The starting design is an antibody Fv modelled on a DUF7683 domain-containing protein from Cyanobacteriota. Structures and binding outcomes here all come from computation, not from experiment.

Target: MITHQPLVQRVIRWYDKYGDDFIGEKVLEDVNLSHLQSLFKVESINPMYDCYLIECTEQKKYLENTFSLEIYTDLYDYFIECDAI

Starting design: VH: QVQLQQSGAELMKPGASVKISCKATGYTSNDYFIEWVKQRPGHGLEWIGEIYLNSGYTHYNEKFKGKATFTADKSSNTAYMQLSSLTSEDSAVYYCARRDKGRPPRKLYWGQGTSVTVSS VL: DIKMTQSPSSMYASLGERVTITCKASQDIKGFLNWFQQKPGKSPKTLIYRSNRLMDGVPSRFSGSGSGQDYSLTISSLEYEDMGIYYCLQAYNKPFTFGSGTKLEIK

Folding the sequences together gives this model.
Amino acid sequence: MITHQPLVQRVIRWYDKYGDDFIGEKVLEDVNLSHLQSLFKVESINPMYDCYLIECTEQKKYLENTFSLEIYTDLYDYFIECDAI
Amino acid sequence: QVQLQQSGAELMKPGASVKISCKATGYTSNDYFIEWVKQRPGHGLEWIGEIYLNSGYTHYNEKFKGKATFTADKSSNTAYMQLSSLTSEDSAVYYCARRDKGRPPRKLYWGQGTSVTVSS
Amino acid sequence: DIKMTQSPSSMYASLGERVTITCKASQDIKGFLNWFQQKPGKSPKTLIYRSNRLMDGVPSRFSGSGSGQDYSLTISSLEYEDMGIYYCLQAYNKPFTFGSGTKLEIK
Repeated sequence: MITHQPLVQRVIRWYDKYGDDFIGEKVLEDVNLSHLQSLFKVESINPMYDCYLIECTEQKKYLENTFSLEIYTDLYDYFIECDAI
Repeated sequence: QVQLQQSGAELMKPGASVKISCKATGYTSNDYFIEWVKQRPGHGLEWIGEIYLNSGYTHYNEKFKGKATFTADKSSNTAYMQLSSLTSEDSAVYYCARRDKGRPPRKLYWGQGTSVTVSS
Repeated sequence: DIKMTQSPSSMYASLGERVTITCKASQDIKGFLNWFQQKPGKSPKTLIYRSNRLMDGVPSRFSGSGSGQDYSLTISSLEYEDMGIYYCLQAYNKPFTFGSGTKLEIK
């Protein structure tokens, strides 16, 4: 059993699709990591400390519904990111 | 401005181990990955793997499992790569590169390289 | 593993010429392609990230284009200082993989 882990928070960030300008962010509360791992097709041992592009309708719909977001992938690139705190 | 400073060149005997350091200066965050890359003359560039400096989480290219081991000291912003059981195939220049996780993602900033020579 | 096929392996060009180097990925890499320049005896220098975004301080004669599996680096007007080896890198899926390089020489 691992009892020591870094404190992190999960954030959705979005950037201008045709430049790298930061547009906005929202901290994701009560994240179910195992569901994110399944949704982004990463292994259960991967703690998802990297960034992950929202690419498909399933990802978009889950995140919109779960975190009360409006996601416009035609306008912006959206990433699930992880900040150390 | 971020700079990566790698340890100096190493002349090694077959069968030995070597530990290369990569220190990030000019920046105090530890919220980034250090990528390790091997370059041999005539063999191009190969990604060895990476370490997330904050937690020590590692991901190895399968080809280098058992050869390379990554560690980090986040208080000093220093990453380490140890190469074990050295052979002539391990003679190369080894680069570290910093990859920030966001804003914008996947940029790489390269260290100056560390030459490792394995001689008989 | 995603294979990166880079071409040409080497080329000669004249000062002021337009130069194009290509990389093809074995699968869609969603624009997560970087271009690096390496001059003799020096470490790599990132020129372009995310297929078409220029790193700060890189001359505007460099540009990147492409999507999916097919990507290009273009130098609009070749200068003497552009001589060196150019590599692409896909940073979409691990293991990250490099193209084999293009040696660019001035004739």

Numbering runs sequentially along each chain, not by an antibody scheme. VH gathers aromatic side chains around target Y49, while VH R99, VH R106 and VL K94 form salt bridges with target D50. VH CDR-H3 reaches across to a strand bearing target R13 and Y15, and VL meets target D20, E55, D77 and F79. Each mutant is built on the template, the best design so far, and compared with it.

## VH D31N and K101D

What happens with VH D31N and K101D together? VH D31 rests against target A84, near the like charge of D83, and VH K101 hydrogen-bonds to the backbone of target Y49 and C82.

Computed binding goes down sharply, and the mutant cannot be placed reliably. A new acid near target D50 may be repelled, though either mutation could contribute.

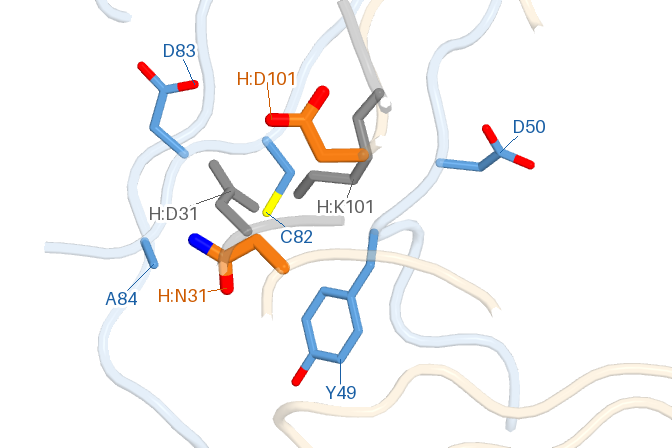
VH K101D and D31N near target Y49, D50, C82, D83 and A84, with old side chains gray, new ones orange and target residues blue. The close-ups each come from a single predicted structure, whose polar contacts are dashed; only those that persist from model to model count as bonds in the text.

## VL Y92F

How does VL Y92F fare? The tyrosine hydrogen-bonds to target E55.

The mutant is predicted to bind worse, and its position on the target is uncertain. Phenylalanine lacks the hydroxyl, so losing that bond is a plausible cause.

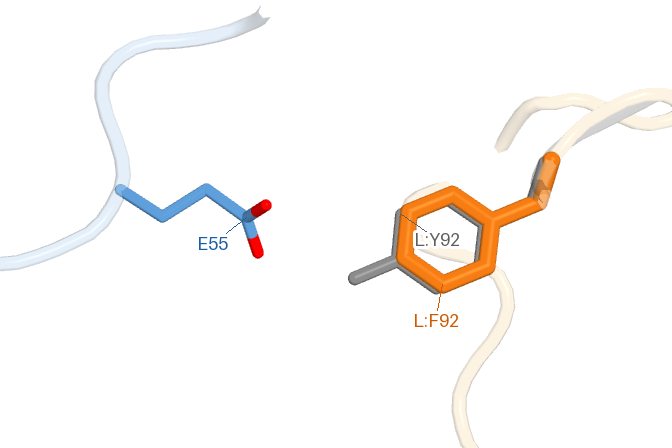
VL Y92F beside target E55, laid onto the template's pose.

## VH F33L

What does VH F33L do? The CDR-H1 phenylalanine lies against target Y49 and D50.

Predicted binding is far worse, with no dependable pose. Leucine is also hydrophobic, but probably cannot reproduce the fit of the flat ring.

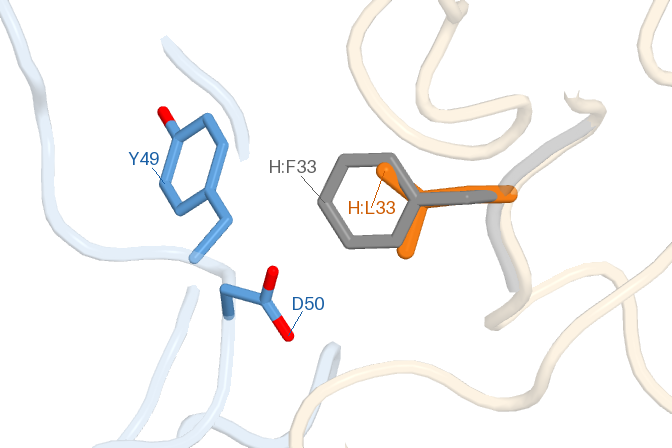
VH F33L beside target Y49 and D50, laid onto the template's pose.

## VH G102R

What follows from VH G102R? This CDR-H3 glycine only grazes target Y15 and E81.

Computed binding goes up, and the mutant becomes the template. The arginine lies near target R13, a like charge, which does not explain the gain. Extra positive charge may suit this largely acidic surface.

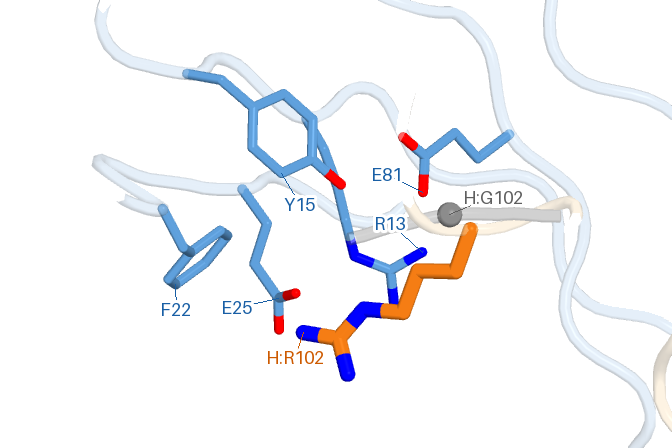
VH G102R with target R13, Y15, F22, E25 and E81.

## VH N54H and S55L

How do VH N54H and S55L behave in CDR-H2? The asparagine touches target A84, and the serine touches target P6 and Y49.

The pair is predicted to bind better and joins the template. VH H54 keeps A84 and hydrogen-bonds to the backbone of target L7, while VH L55 nestles against L7 and Y49. That bond and the added hydrophobic surface may outweigh the loss of links from VL Y92 to target E55 and VL K94 to target D50.

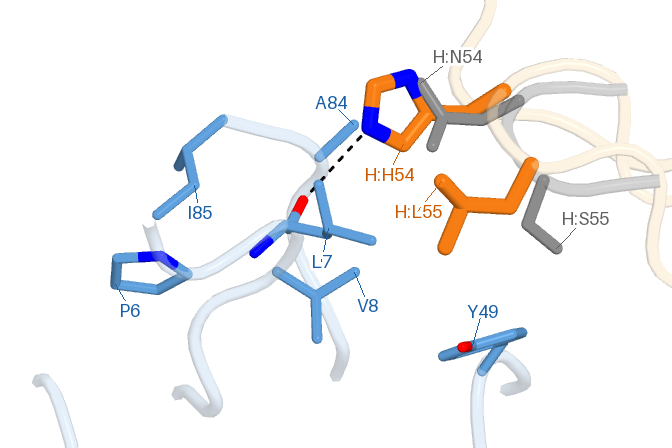
VH S55L and N54H with target P6, L7, V8, Y49, A84 and I85.

## VH F33W and K107H

What about VH F33W with K107H? VH F33 contacts target Y49 and D50, and VH K107 forms a salt bridge with target D20 in this template.

Computed binding goes down steeply. The tryptophan retains only Y49, and the histidine makes no lasting contact. An oversized ring, the lost salt bridge or both could be responsible.

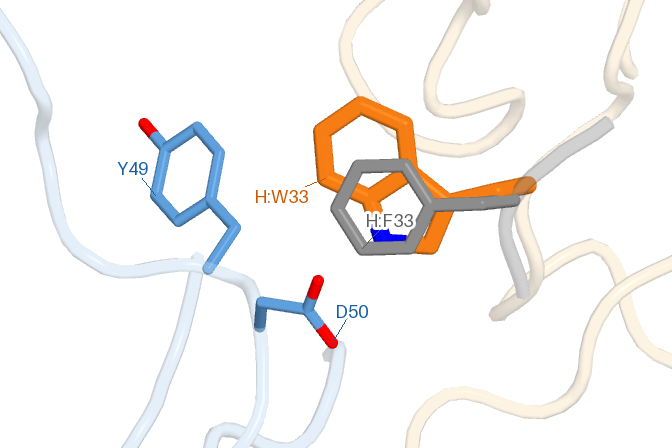
VH F33W beside target Y49 and D50.

## VH H54W and VL R50K

What comes of VH H54W plus VL R50K? The histidine bonds to the backbone of target L7 and touches A84; the arginine pairs with target D77 and leans on F79.

Predicted binding is about the same, so the template stays. Tryptophan, which also has a ring NH, preserves both histidine contacts. Lysine loses F79 but keeps the salt bridge. Both replacements seem to retain the chemistry that matters.

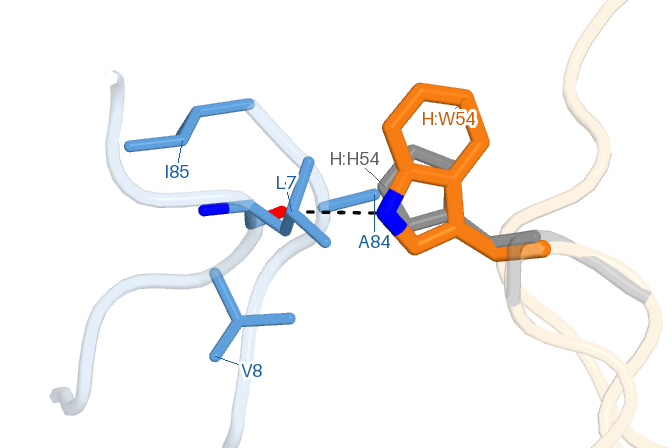
VH H54W with target L7, V8, A84 and I85.

## VH L55F and VL F32L

Where do VH L55F and VL F32L lead? VH L55 sits against target L7 and Y49, and VL F32 now touches target L53.

This mutant is predicted to bind far worse. VH F55 trades L7 for target V8, VL L32 has no stable contact, and VH D31 loses its hold on target D83 and A84. Extra bulk may displace VH just as VL loses a hydrophobic contact.

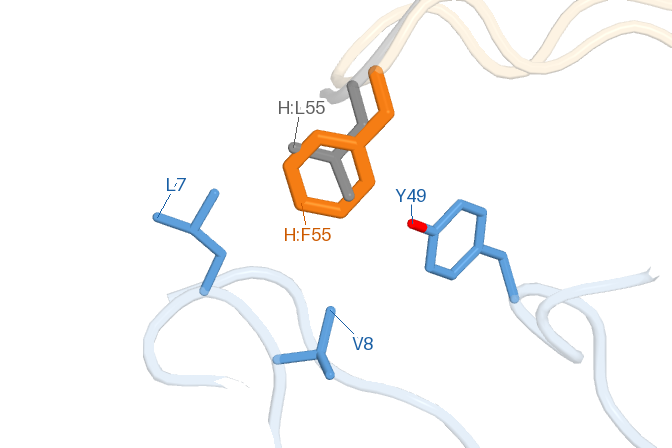
VH L55F with target L7, V8 and Y49.

## VH L55I and K101E

How does the template respond to VH L55I and K101E? The leucine contacts target L7 and Y49, and the lysine bonds to the backbone of target Y49 and C82.

Computed binding goes down. Isoleucine shifts from L7 to target P6, and glutamate finds no steady partner. As with VH K101D, an acid probably suits this region poorly, but isoleucine's different branching may also count.

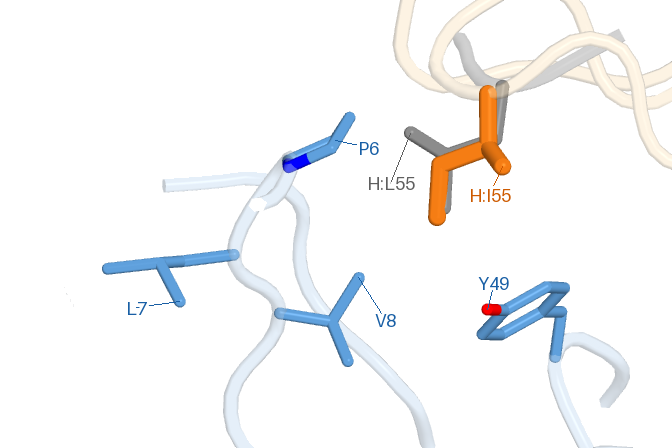
VH L55I with target P6, L7, V8 and Y49.

## VH Y57V and VL F32L

What is the effect of VH Y57V with VL F32L? The tyrosine covers target P47 and Y49, and the phenylalanine meets target L53.

The pair is predicted to bind worse. Valine reaches only Y49, and the leucine again falls out of contact. Both mutations replace a ring with something smaller, probably leaving hydrophobic surface uncovered.

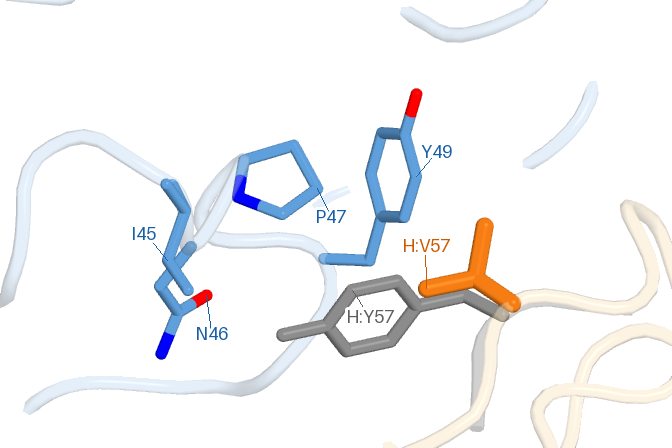
VH Y57V with target I45, N46, P47 and Y49.

## VH P104L and VL F32L

And if VH P104L accompanies VL F32L? The proline rests on target Y15 and D20, and the phenylalanine on target L53.

Computed binding goes down here too. VH L104 just brushes Y15, and VL L32 again lacks a partner. All three mutants carrying VL F32L fare worse, which casts suspicion on it, although it is never tested alone.

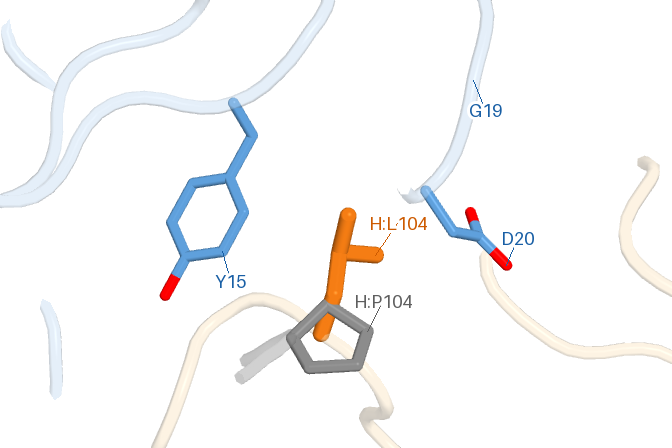
VH P104L with target Y15, G19 and D20.

## VH F33Y and VL R50Q

What do VH F33Y and VL R50Q change? The phenylalanine lies on target Y49 and D50, while the arginine bridges to target D77 and touches F79.

The mutant is predicted to bind much worse. Tyrosine keeps only D50, and glutamine loses both arginine contacts. Unlike lysine, glutamine cannot form the salt bridge, which may matter; the added hydroxyl at VH 33 may also fit badly.

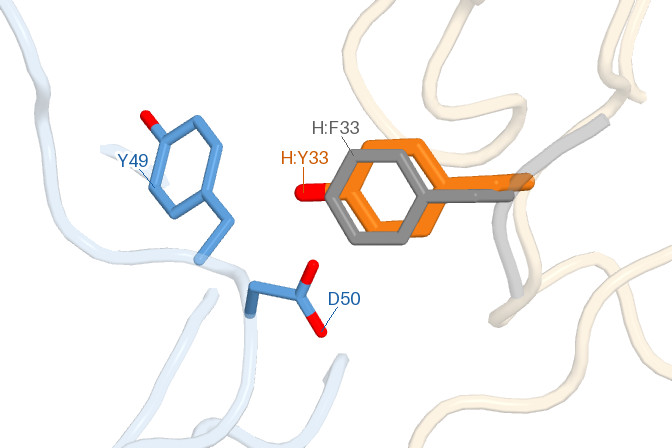
VH F33Y beside target Y49 and D50.

## VH H54S

How does VH H54S fare on its own? The histidine touches target A84 and bonds to the backbone of target L7.

Predicted binding is worse. Serine scarcely reaches A84 and loses the bond, and VH D31 comes away from target D83 and A84. Histidine and tryptophan both make that bond, so the site seems to favor a larger hydrogen-bond donor.

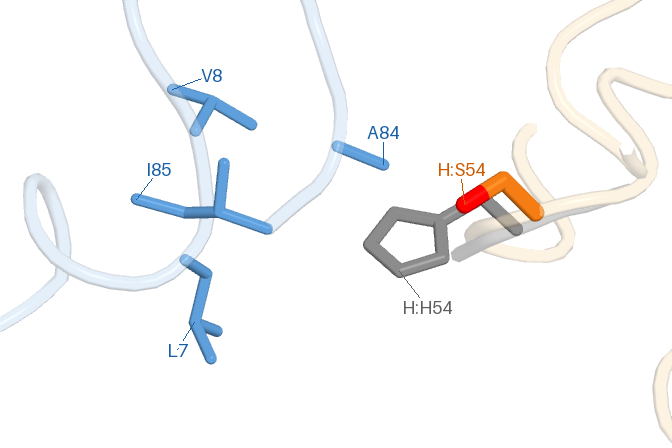
VH H54S with target L7, V8, A84 and I85.

## VH D31N and R102G

What happens when VH D31N is combined with R102G? In this template, the aspartate touches target D83 and A84 and bonds to the A84 backbone. The arginine, still near target R13, forms a salt bridge with D83.

Computed binding goes down. Asparagine keeps the backbone bond, but glycine gives up the salt bridge. The reversion is the likelier cause, since VH G102R alone improved the prediction.

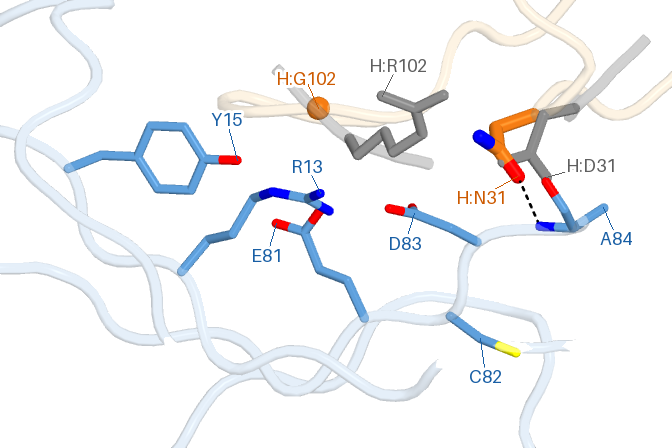
VH D31N and R102G with target R13, Y15, E81, C82, D83 and A84.

## VH K101V and P104A

What results from VH K101V and P104A in CDR-H3? The lysine bonds to the backbone of target Y49 and C82, and the proline contacts target Y15 and D20.

This pair is predicted to bind better and is carried forward. Valine settles against target C51, while alanine only skims Y15. VH R102 leaves target D83 and takes over the lysine's backbone bonds, and VH H54 switches its bond from target L7 to I85. The loop may be rearranging into a closer fit, though neither mutation can be credited alone.

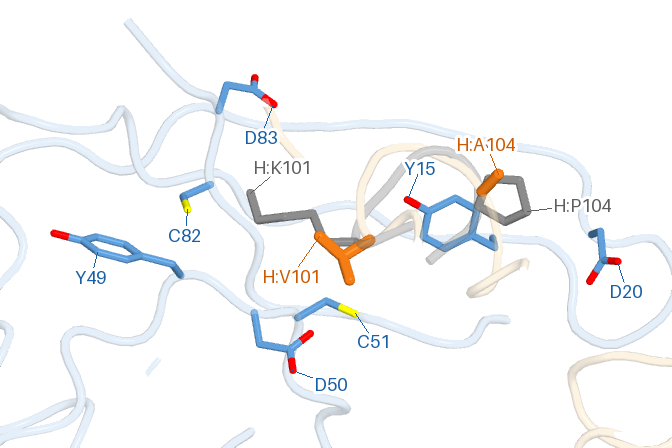
VH K101V and P104A with target Y15, D20, Y49, D50, C51, C82 and D83.

## VH V101P

What does VH V101P do to the loop? The valine sits against target C51.

Computed binding goes down. Proline touches target D50 instead, and VH R102 swings back to target D83, losing its bond to the Y49 backbone. Proline's constrained backbone probably disfavors the arrangement that valine allows.

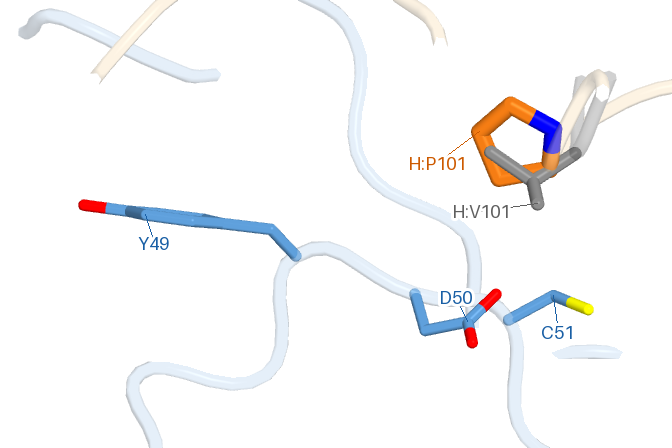
VH V101P with target Y49, D50 and C51.

## VH F33L and R102D

How do VH F33L and R102D work together? The phenylalanine contacts target Y49 and D50, and the arginine bonds to the backbone of target Y49 and C82.

They are predicted to bind far worse. Leucine hardly reaches D50, and aspartate faces the like charge of target D83. Repulsion is plausible, but VH F33L was already very costly alone.

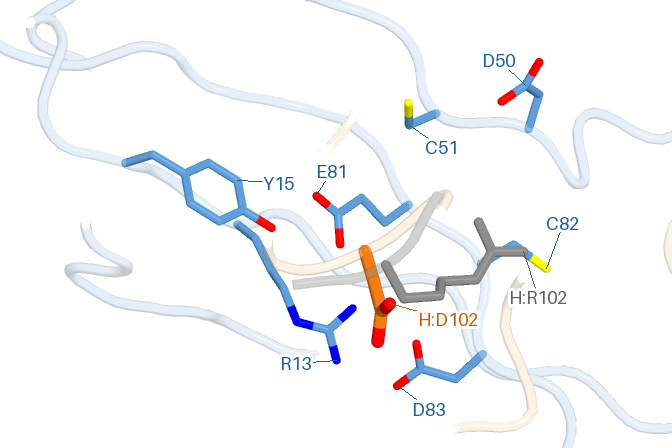
VH R102D with target R13, Y15, D50, C51, E81, C82 and D83.

## VH A104G and P105Q

What about VH A104G with P105Q? The alanine lightly touches target Y15, and the proline has no consistent target contact in this template.

Predicted binding is worse. Glycine grazes target C51, F79 and E81, glutamine grazes target D20, and VH R102 loses both backbone bonds. Both mutations add flexibility, which may unsettle the loop.

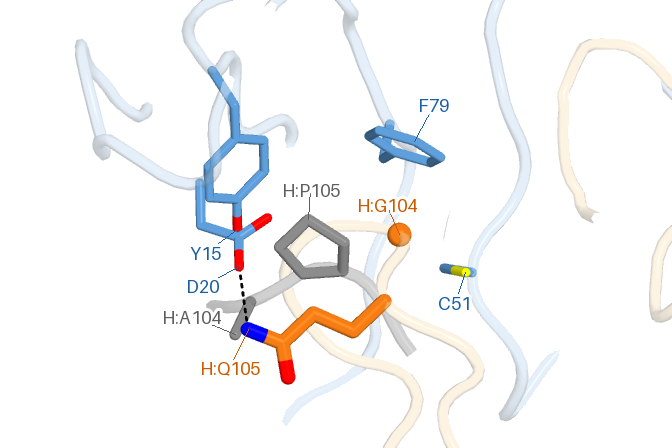
VH P105Q and A104G with target Y15, D20, C51 and F79.

## What the target favors

The best design carries VH N54H, S55L, K101V, G102R and P104A. It has a confidently modelled interface and is predicted to bind far better than the start.

Final design: VH: QVQLQQSGAELMKPGASVKISCKATGYTSNDYFIEWVKQRPGHGLEWIGEIYLHLGYTHYNEKFKGKATFTADKSSNTAYMQLSSLTSEDSAVYYCARRDVRRAPRKLYWGQGTSVTVSS VL: DIKMTQSPSSMYASLGERVTITCKASQDIKGFLNWFQQKPGKSPKTLIYRSNRLMDGVPSRFSGSGSGQDYSLTISSLEYEDMGIYYCLQAYNKPFTFGSGTKLEIK

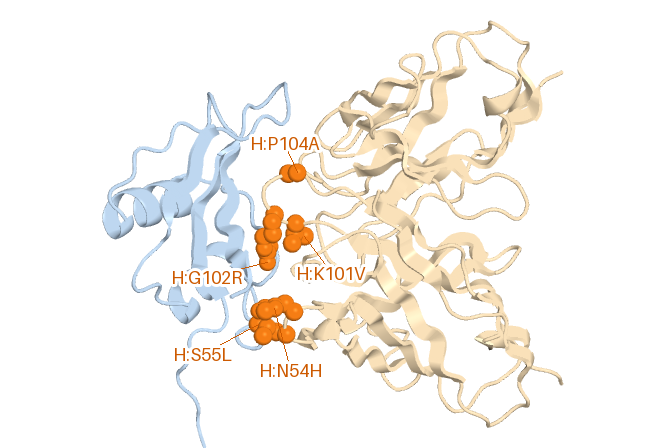
The final complex, target pale blue and binder pale orange, with side chains that differ from the start as orange spheres.

The predictions favor hydrophobic cover around target Y49, supplied by VH F33, Y52, L55 and Y57. Phenylalanine looks especially important at VH 33, where every replacement appears in a far worse mutant. VH 54 suits a ring that donates a hydrogen bond. In CDR-H3, the favored combination is valine at VH 101 against target C51, arginine at VH 102 reaching the target backbone, alanine at VH 104 and proline at VH 105.

Positive side chains meet the target's acids: VH R99 and VL K94 at D50, VH R103 at E25, VL K30 at E55, VL R53 at D20, and arginine or lysine at VL 50 for D77. Aromatic VL F32 covers target L53 and F79, and the hydroxyl of VL Y92 serves target E55.

The predictions argue against acids at VH 101 or 102, proline at VH 101, a neutral residue at VL 50 and smaller replacements for the interface rings, though much of that evidence comes from paired mutations.